The target is a glutaredoxin from an unclassified Kyanoviridae virus: MKVFTVYSKNGCPYCTKVVSALQLAELQYVELKLDRDFDKNQFYADFGQGSTFPQVSVDGKTIGGCMETVKYLKENKLV

The starting binder is a nanobody (VHH): QVQLQESGGGLVQAGGSLRLSCTASGRISRTYSMGWFRQAPGKDREFVAAIIWAADITDNAGSVKGRFTISRDNAKNTVYLQMNSLKPEDTAVYYCAAKRLTRPLLPGNIDYWGQGTQVTVSS

Modelled complex:
Amino acid sequence: MKVFTVYSKNGCPYCTKVVSALQLAELQYVELKLDRDFDKNQFYADFGQGSTFPQVSVDGKTIGGCMETVKYLKENKLV
Amino acid sequence: QVQLQESGGGLVQAGGSLRLSCTASGRISRTYSMGWFRQAPGKDREFVAAIIWAADITDNAGSVKGRFTISRDNAKNTVYLQMNSLKPEDTAVYYCAAKRLTRPLLPGNIDYWGQGTQVTVSS
Repeated sequence: MKVFTVYSKNGCPYCTKVVSALQLAELQYVELKLDRDFDKNQFYADFGQGSTFPQVSVDGKTIGGCMETVKYLKENKLV
Repeated sequence: QVQLQESGGGLVQAGGSLRLSCTASGRISRTYSMGWFRQAPGKDREFVAAIIWAADITDNAGSVKGRFTISRDNAKNTVYLQMNSLKPEDTAVYYCAAKRLTRPLLPGNIDYWGQGTQVTVSS
């Protein structure tokens, strides 16, 4: 079973877009929020300095931001 | 920086039940998965069950599906493994584990291990 993890923040349109895409595809996901669930130090440790929001992983593998996630969904026939 | 302490192991008859607990000494980030691996004599460590801390999303190995249930108590910083319908094949040292969600669920990707607790299932 695939579980998507979205590293998100408030005021982030691409974060909203990727979560909406996962919801519409009826995929299992968890949305984590900056300053609620993690801080920037944890974020950069996981994704590298200079990384931007969102960051998405699936089953322990980082797939990228919003555009990479939509591409992943299409390529894996999840939409 | 995080220490994991298991408890609840012991000797139980086949068909019986046991509940393992794993308490973390520090705050576990909501970006972690916690779970259990086990190691029988002469075998490699194998995955048993995991829970995504932030969302109560669980996964079980096929060999324990329907018999074992993983859960958490956020206030106590504790993960439980409820083991029902135990079989002699379940005899192993059970290890609590924690890993970041950005890593695959494999022994080499575990960030924190407990010391292990013995479970012995007699016939």

The site spans target strands (Thr5, Tyr7, Tyr29 to Leu32, Lys61), neighboring loops (Val3, Asp37, Phe38, Gly60) and a helix (Asp46, Phe47). In the binder's CDR1, Arg30 forms a salt bridge with target Asp37, and Thr31 rests on target Leu32 and Phe38. CDR2 lies against target Val3 and Val30, while CDR3 reaches the helix. Numbering is sequential along each chain. All structures and binding changes are computed, and none has been confirmed by measurement.

If the binder takes on p.Thr102Asn/p.Pro104Glu, its engagement with the target will likely be greatly enhanced. In CDR3, Asn102 keeps threonine's packing against target Tyr7, Asp46 and Phe47. It adds hydrogen bonds from its backbone to Tyr7 and from its amide to the Asp46 backbone. Pro104 only grazes target Asp59 and Gly60, whereas Glu104 lies against target Lys61, a plausible neighbor for an acid. Either substitution may be responsible, and both are carried forward.

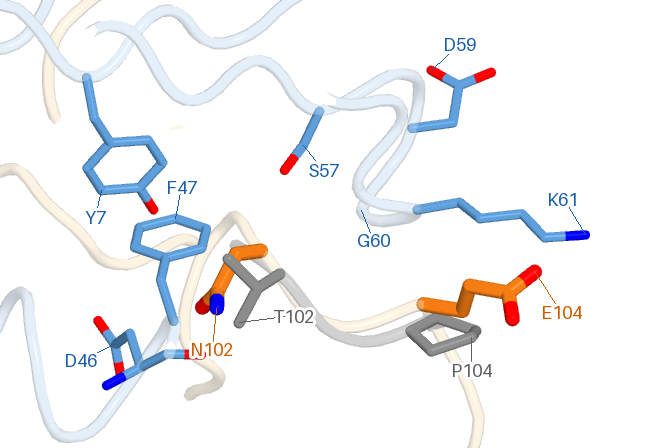
Substitutions p.Thr102Asn/p.Pro104Glu near target Tyr7, Asp46, Phe47 and Lys61, with old side chains gray, new ones orange and target residues blue. The close-ups each come from a single predicted structure, whose polar contacts are dashed; only those that persist from model to model count as bonds in the text.

The binder bearing p.Arg100Ser/p.Arg103Tyr is predicted to engage the target far less tightly than the best design so far. In CDR3, Arg100 forms a salt bridge with target Asp46, and Arg103 makes a backbone-to-backbone hydrogen bond with target Gly60. The variant cannot be placed reliably, but a short, neutral serine could not supply that bridge.

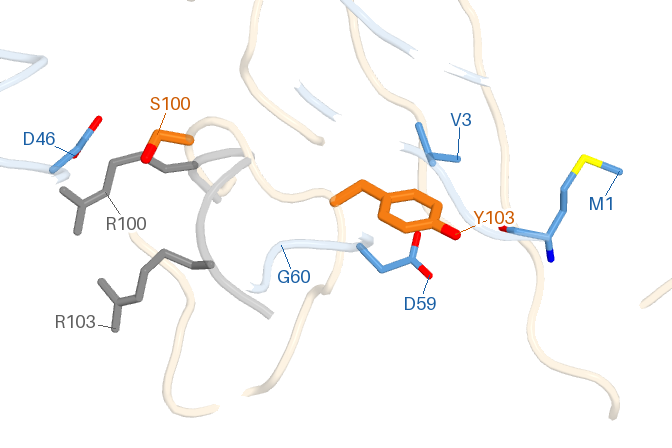
Substitutions p.Arg100Ser/p.Arg103Tyr, overlaid on the earlier pose, near target Asp46 and Gly60.

Carrying p.Thr31Ser/p.Asn102Phe, the binder is predicted to be severely impaired relative to the best design so far. Ser31 lacks threonine's methyl group and only brushes target Leu32 and Asp37. Phe102 keeps the packing and the bond to target Tyr7, but its ring cannot hydrogen-bond to the target's Asp46 backbone. New polar contacts elsewhere, including a salt bridge from binder Glu104 to target Lys61, apparently do not compensate.

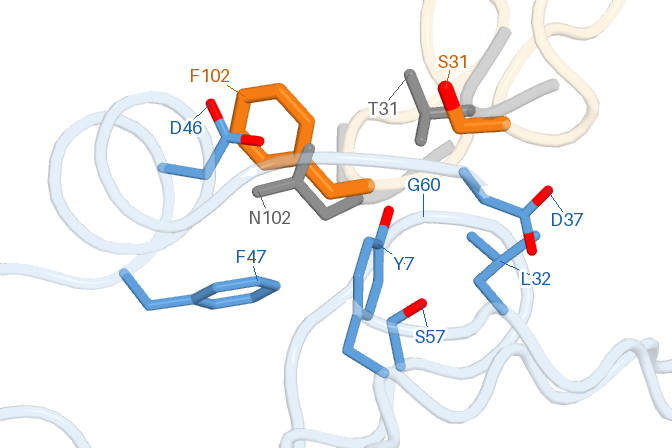
Substitutions p.Thr31Ser/p.Asn102Phe near target Tyr7, Leu32, Asp46 and Phe47.

Versus the best design so far, the p.Asn102Val/p.Glu104Pro variant is probably much the weaker binder. Val102 still touches target Asp46 and Phe47 but loses Tyr7 and both hydrogen bonds, while Pro104 gives up target Lys61. Binder Leu101 also leaves target Thr5, and the backbone bond to target Gly60 disappears, suggesting that this whole stretch of CDR3 loosens.

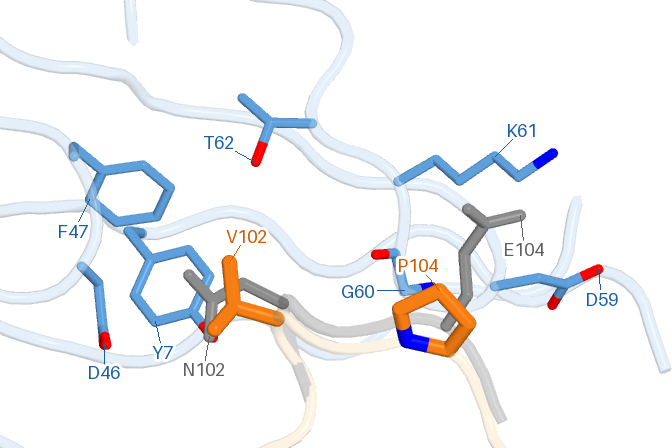
Substitutions p.Asn102Val/p.Glu104Pro near target Tyr7, Asp46, Phe47 and Lys61.

If p.Thr31Ile/p.Leu101Tyr were introduced, binding would probably be badly compromised against the best design so far. Binder Thr31 sits on target Leu32 and Phe38, and binder Leu101 on target Thr5. Both replacements are larger, so crowding is possible, but no dependable model of the complex emerges to show it.

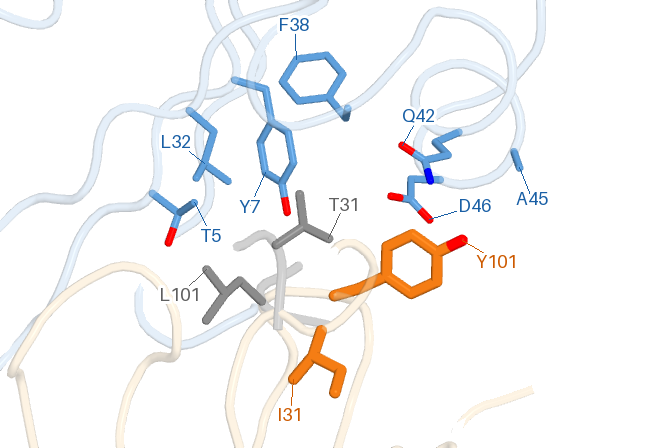
Substitutions p.Thr31Ile/p.Leu101Tyr, overlaid on the earlier pose, near target Thr5, Leu32 and Phe38.

In the calculations, p.Ile57Arg/p.Leu101Tyr appears to compromise binding heavily relative to the best design so far. In CDR2, a charge replaces the isoleucine that makes a nonpolar contact with target Val3, and tyrosine again replaces the leucine on target Thr5. The binder's position is uncertain, and either change could be at fault.

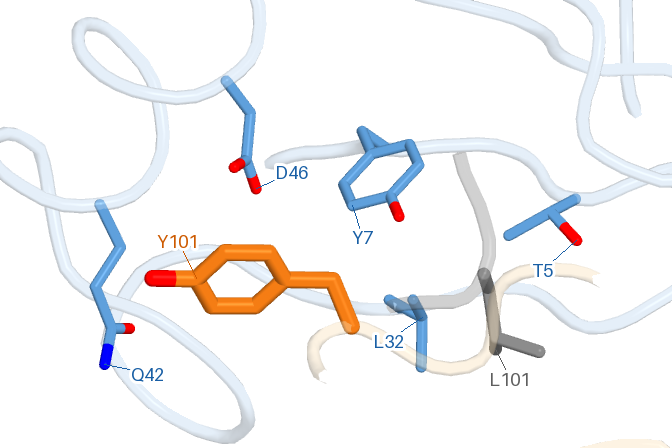
Substitution p.Leu101Tyr, overlaid on the earlier pose, near target Thr5 and Tyr7.

If the best design so far takes on p.Arg100Asn/p.Arg103Tyr, its engagement will likely be greatly impaired. Asn100 loses the salt bridge and scarcely reaches target Asp46. Tyr103 keeps the bond to target Gly60, which requires only backbone atoms. Binder Asn102 trades its hold on target Tyr7 and its packing on Asp46 for a hydrogen bond to target Thr62, so Arg100 may help seat the loop.

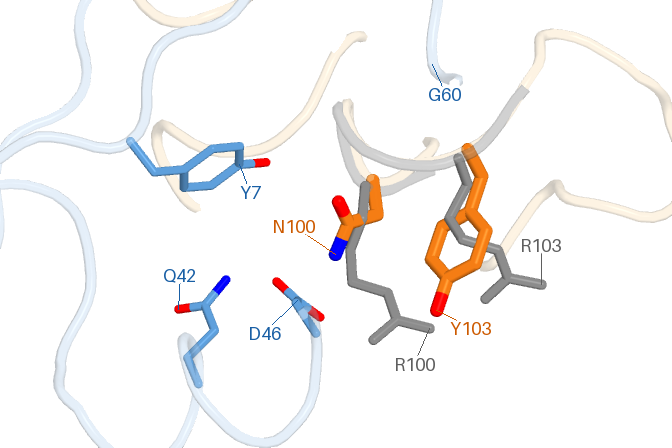
Substitutions p.Arg100Asn/p.Arg103Tyr near target Tyr7, Asp46 and Gly60.

The binder bearing p.Asp56Gly/p.Ile57Tyr is expected to engage the target more tightly than the best design so far. Where Ile57 touches only target Val3, the broad ring of Tyr57 also covers Gln28, Tyr29 and Val30. This plausibly outweighs the packing lost from binder Thr31 on target Phe38 and binder Ile52 on target Val30. Position 56 has no lasting contact before or after, though glycine could help by relaxing CDR2. Both substitutions are kept.

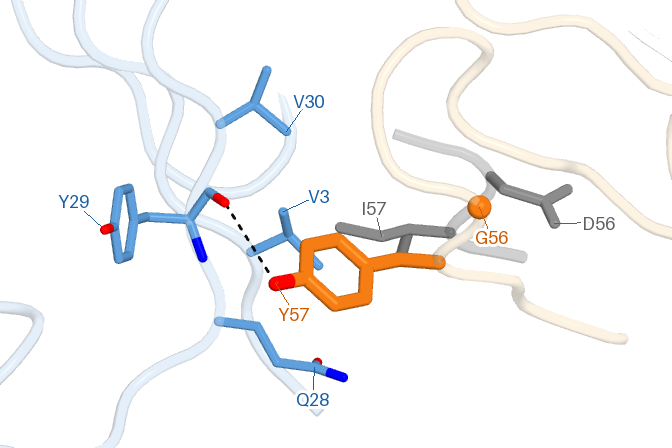
Substitutions p.Asp56Gly/p.Ile57Tyr near target Val3, Gln28, Tyr29 and Val30.

Carrying p.Arg100Gly/p.Leu101Lys, the binder is predicted to fall far below the best design so far. Glycine has no side chain to pair with target Asp46, and lysine brings a charge to where leucine packs against target Thr5. No trustworthy arrangement is found, so these explanations remain inferences.

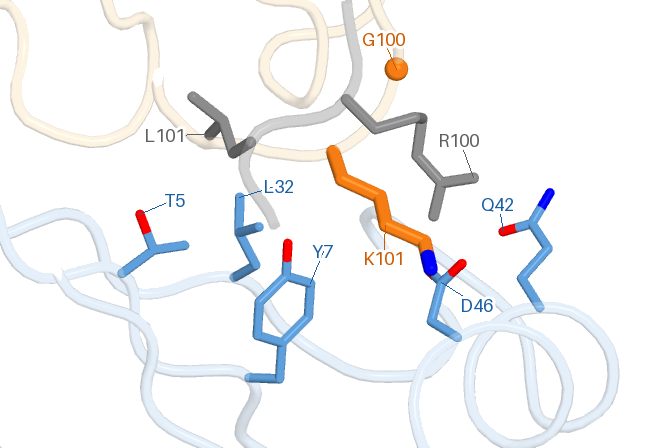
Substitutions p.Arg100Gly/p.Leu101Lys, overlaid on the earlier pose, near target Thr5 and Asp46.

Versus the best design so far, the p.Leu105Ile/p.Gly108Glu variant is probably the stronger binder. Neither CDR3 position touches the target consistently, before or after, so contacts do not explain the gain. An effect on loop shape is conceivable. Both substitutions are carried forward.

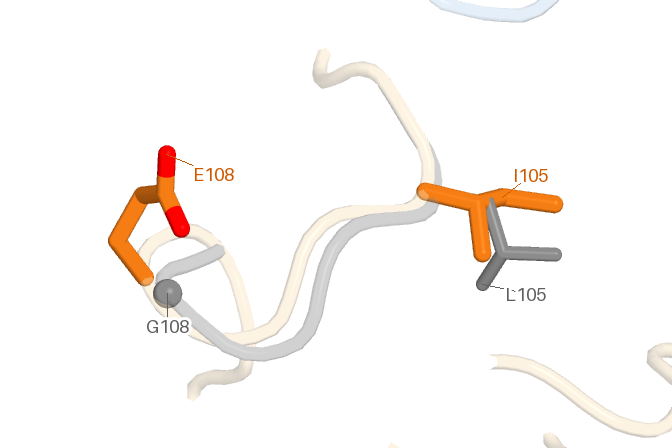
Substitutions p.Leu105Ile/p.Gly108Glu, with no target residue close enough to draw.

If p.Asn102Asp/p.Glu104Trp were made in the best design so far, binding would probably be severely compromised. Aspartate resembles asparagine in shape but would set a negative charge beside target Asp46. Tryptophan replaces the acid on target Lys61 with a bulky ring. The complex is too uncertain to show which matters.

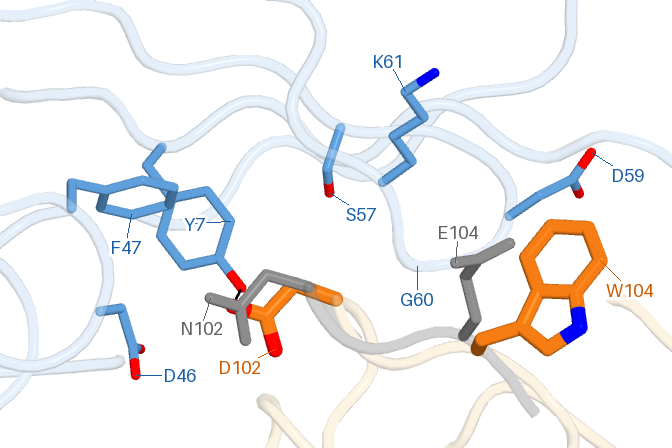
Substitutions p.Asn102Asp/p.Glu104Trp near target Tyr7, Asp46, Phe47 and Lys61.

By prediction, p.Tyr57Ser/p.Asn102Tyr appears to weaken binding greatly relative to the best design so far. Ser57 in the binder hydrogen-bonds to target Gln28 but surrenders the ring's broad packing. Tyr102 hydrogen-bonds to target Asp46 and still touches Phe47, yet loses Tyr7. The new bonds seem a poor exchange for the lost fit.

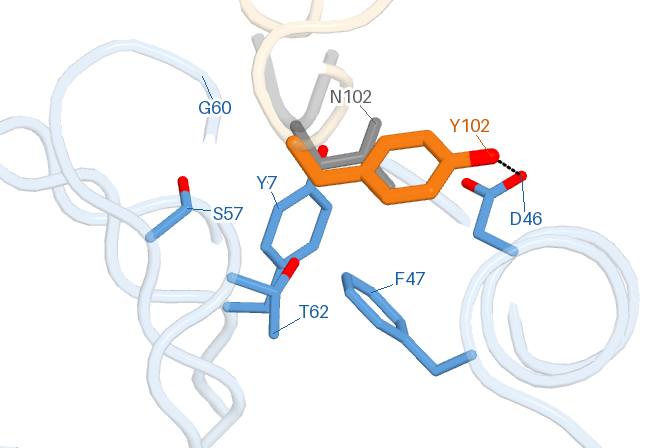
Substitution p.Asn102Tyr near target Tyr7, Asp46 and Phe47.

If the best design so far takes on p.Tyr57Gly/p.Leu101Phe, its engagement will likely be sharply reduced. Glycine removes the ring covering target Val3 and Gln28 to Val30, while phenylalanine puts a rigid ring in place of the leucine on target Thr5. The new contacts cannot be modelled reliably.

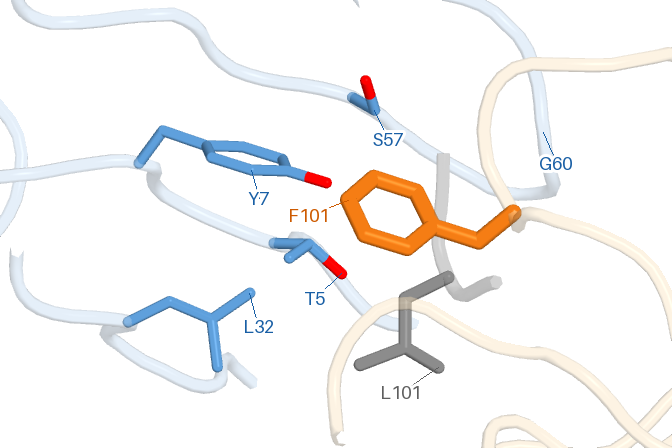
Substitution p.Leu101Phe near target Thr5, Tyr7 and Leu32.

The binder bearing p.Tyr57Met/p.Leu101Gly is predicted to engage far less tightly than the best design so far. Methionine is hydrophobic but lacks tyrosine's flat face for the patch around target Val30, and glycine leaves nothing to pack on target Thr5. The binder finds no well-defined position.

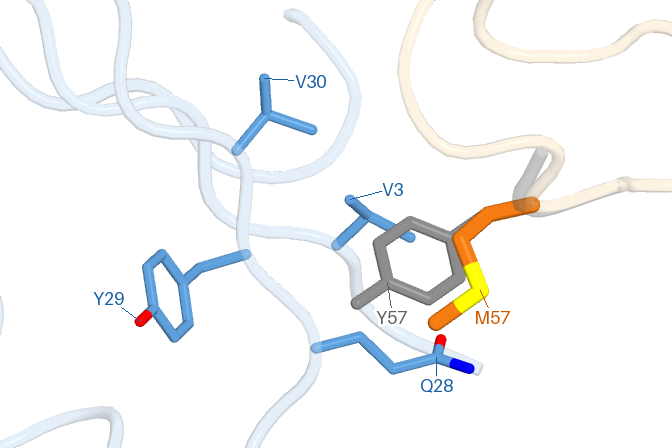
Substitution p.Tyr57Met, overlaid on the earlier pose, near target Val3, Gln28, Tyr29 and Val30.

Carrying p.Thr31Leu/p.Arg100Tyr, the binder is expected to be greatly impaired relative to the best design so far. Leucine is larger and less polar than the threonine now resting on target Leu32 and Asp37, and tyrosine offers target Asp46 no positive charge. How this variant would sit is unresolved.

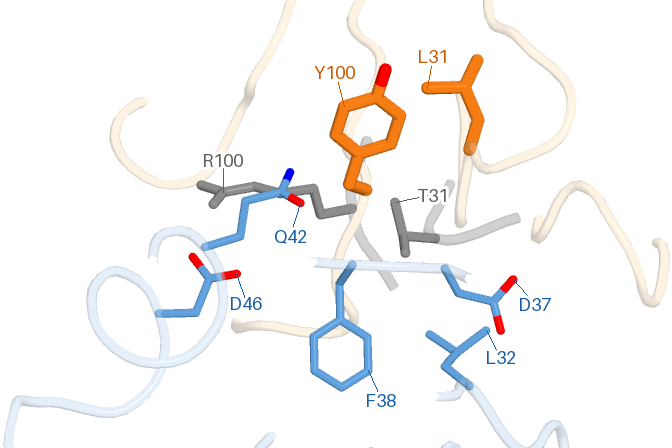
Substitutions p.Thr31Leu/p.Arg100Tyr near target Leu32, Asp37 and Asp46.

Versus the best design so far, the p.Arg30Lys/p.Thr31His variant is probably a far weaker binder. Lys30 still touches target Asp37 and stays near the like charge of target Arg36, but loses the salt bridge, perhaps for want of arginine's longer, forked side chain. His31 only skims the surface where threonine packs, and binder Tyr57 slips off target Tyr29.

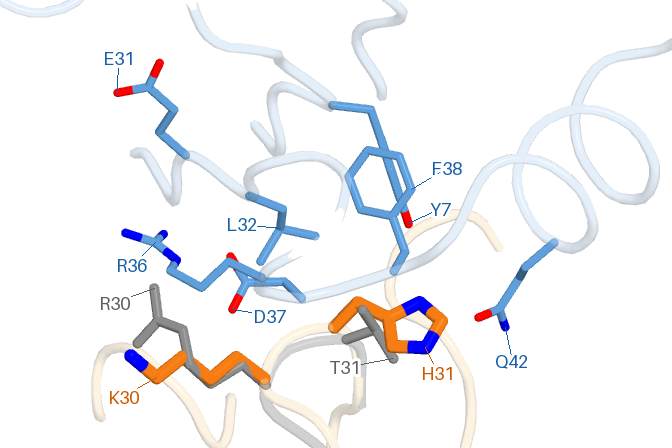
Substitutions p.Arg30Lys/p.Thr31His near target Leu32, Arg36 and Asp37.

If p.Ala55Leu/p.Glu104Gln were made in the best design so far, binding would probably be heavily compromised. In CDR2, Leu55 packs on target Val30, which alanine hardly reaches. Gln104 stays on target Lys61, now uncharged, and gains a backbone bond to target Gly60. Despite further new contacts, binder Tyr57 loses target Tyr29 and Val30, and binder Asn102 loses its bond to target Tyr7. The added bulk may displace more useful interactions.

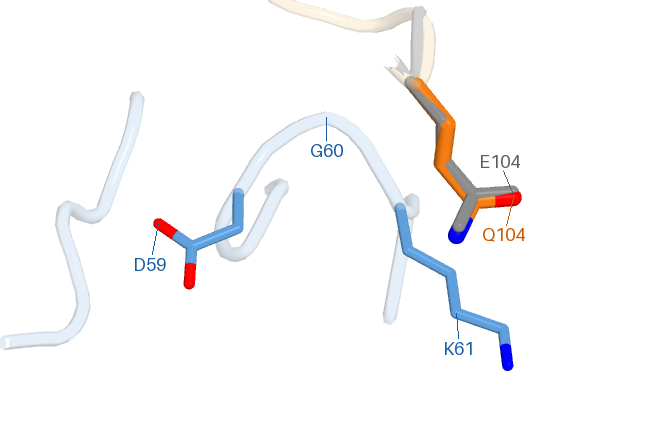
Substitution p.Glu104Gln near target Asp59, Gly60 and Lys61.

The best design overall carries p.Asp56Gly/p.Ile57Tyr/p.Thr102Asn/p.Pro104Glu/p.Leu105Ile/p.Gly108Glu and is predicted to bind far better than the starting nanobody, with a confidently modelled interface.

Its sequence is: QVQLQESGGGLVQAGGSLRLSCTASGRISRTYSMGWFRQAPGKDREFVAAIIWAAGYTDNAGSVKGRFTISRDNAKNTVYLQMNSLKPEDTAVYYCAAKRLNREILPENIDYWGQGTQVTVSS

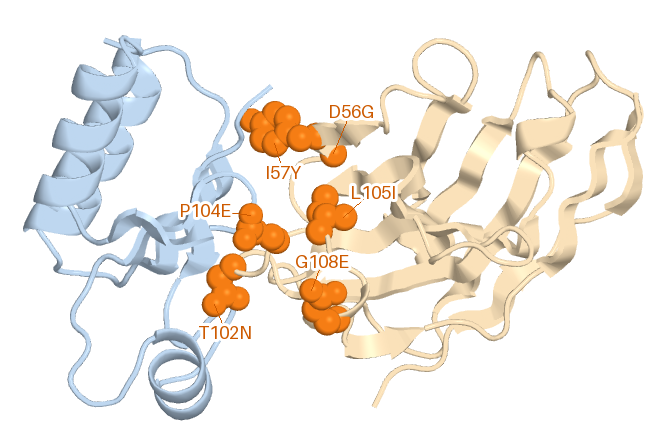
The whole final complex, with the target pale blue, the binder pale orange and side chains that differ from the start as orange spheres.

Because substitutions come in pairs, preferences at single positions are inferred. The predictions favor arginines at binder positions 30 and 100, paired with target Asp37 and Asp46, and a compact threonine at 31 against target Leu32. In CDR2, they favor isoleucine at 52 on target Val3 and a broad aromatic, tyrosine, at 57 across target Val3 and Gln28 to Val30. In CDR3, they favor leucine at 101 on target Thr5, a small neutral amide at 102 among target Tyr7, Asp46 and Phe47, a backbone at 103 that bonds to target Gly60, and glutamate at 104 beside target Lys61. Gly56, Ile105 and Glu108 accompany predicted gains without steady contact.

The predictions disfavor removing either salt bridge, resizing position 31, placing rings or charges at 101 or 102, and giving up the ring at 57. New contacts appear to be of little use when they cost the binder its fit on target Tyr7 or the patch around Val30.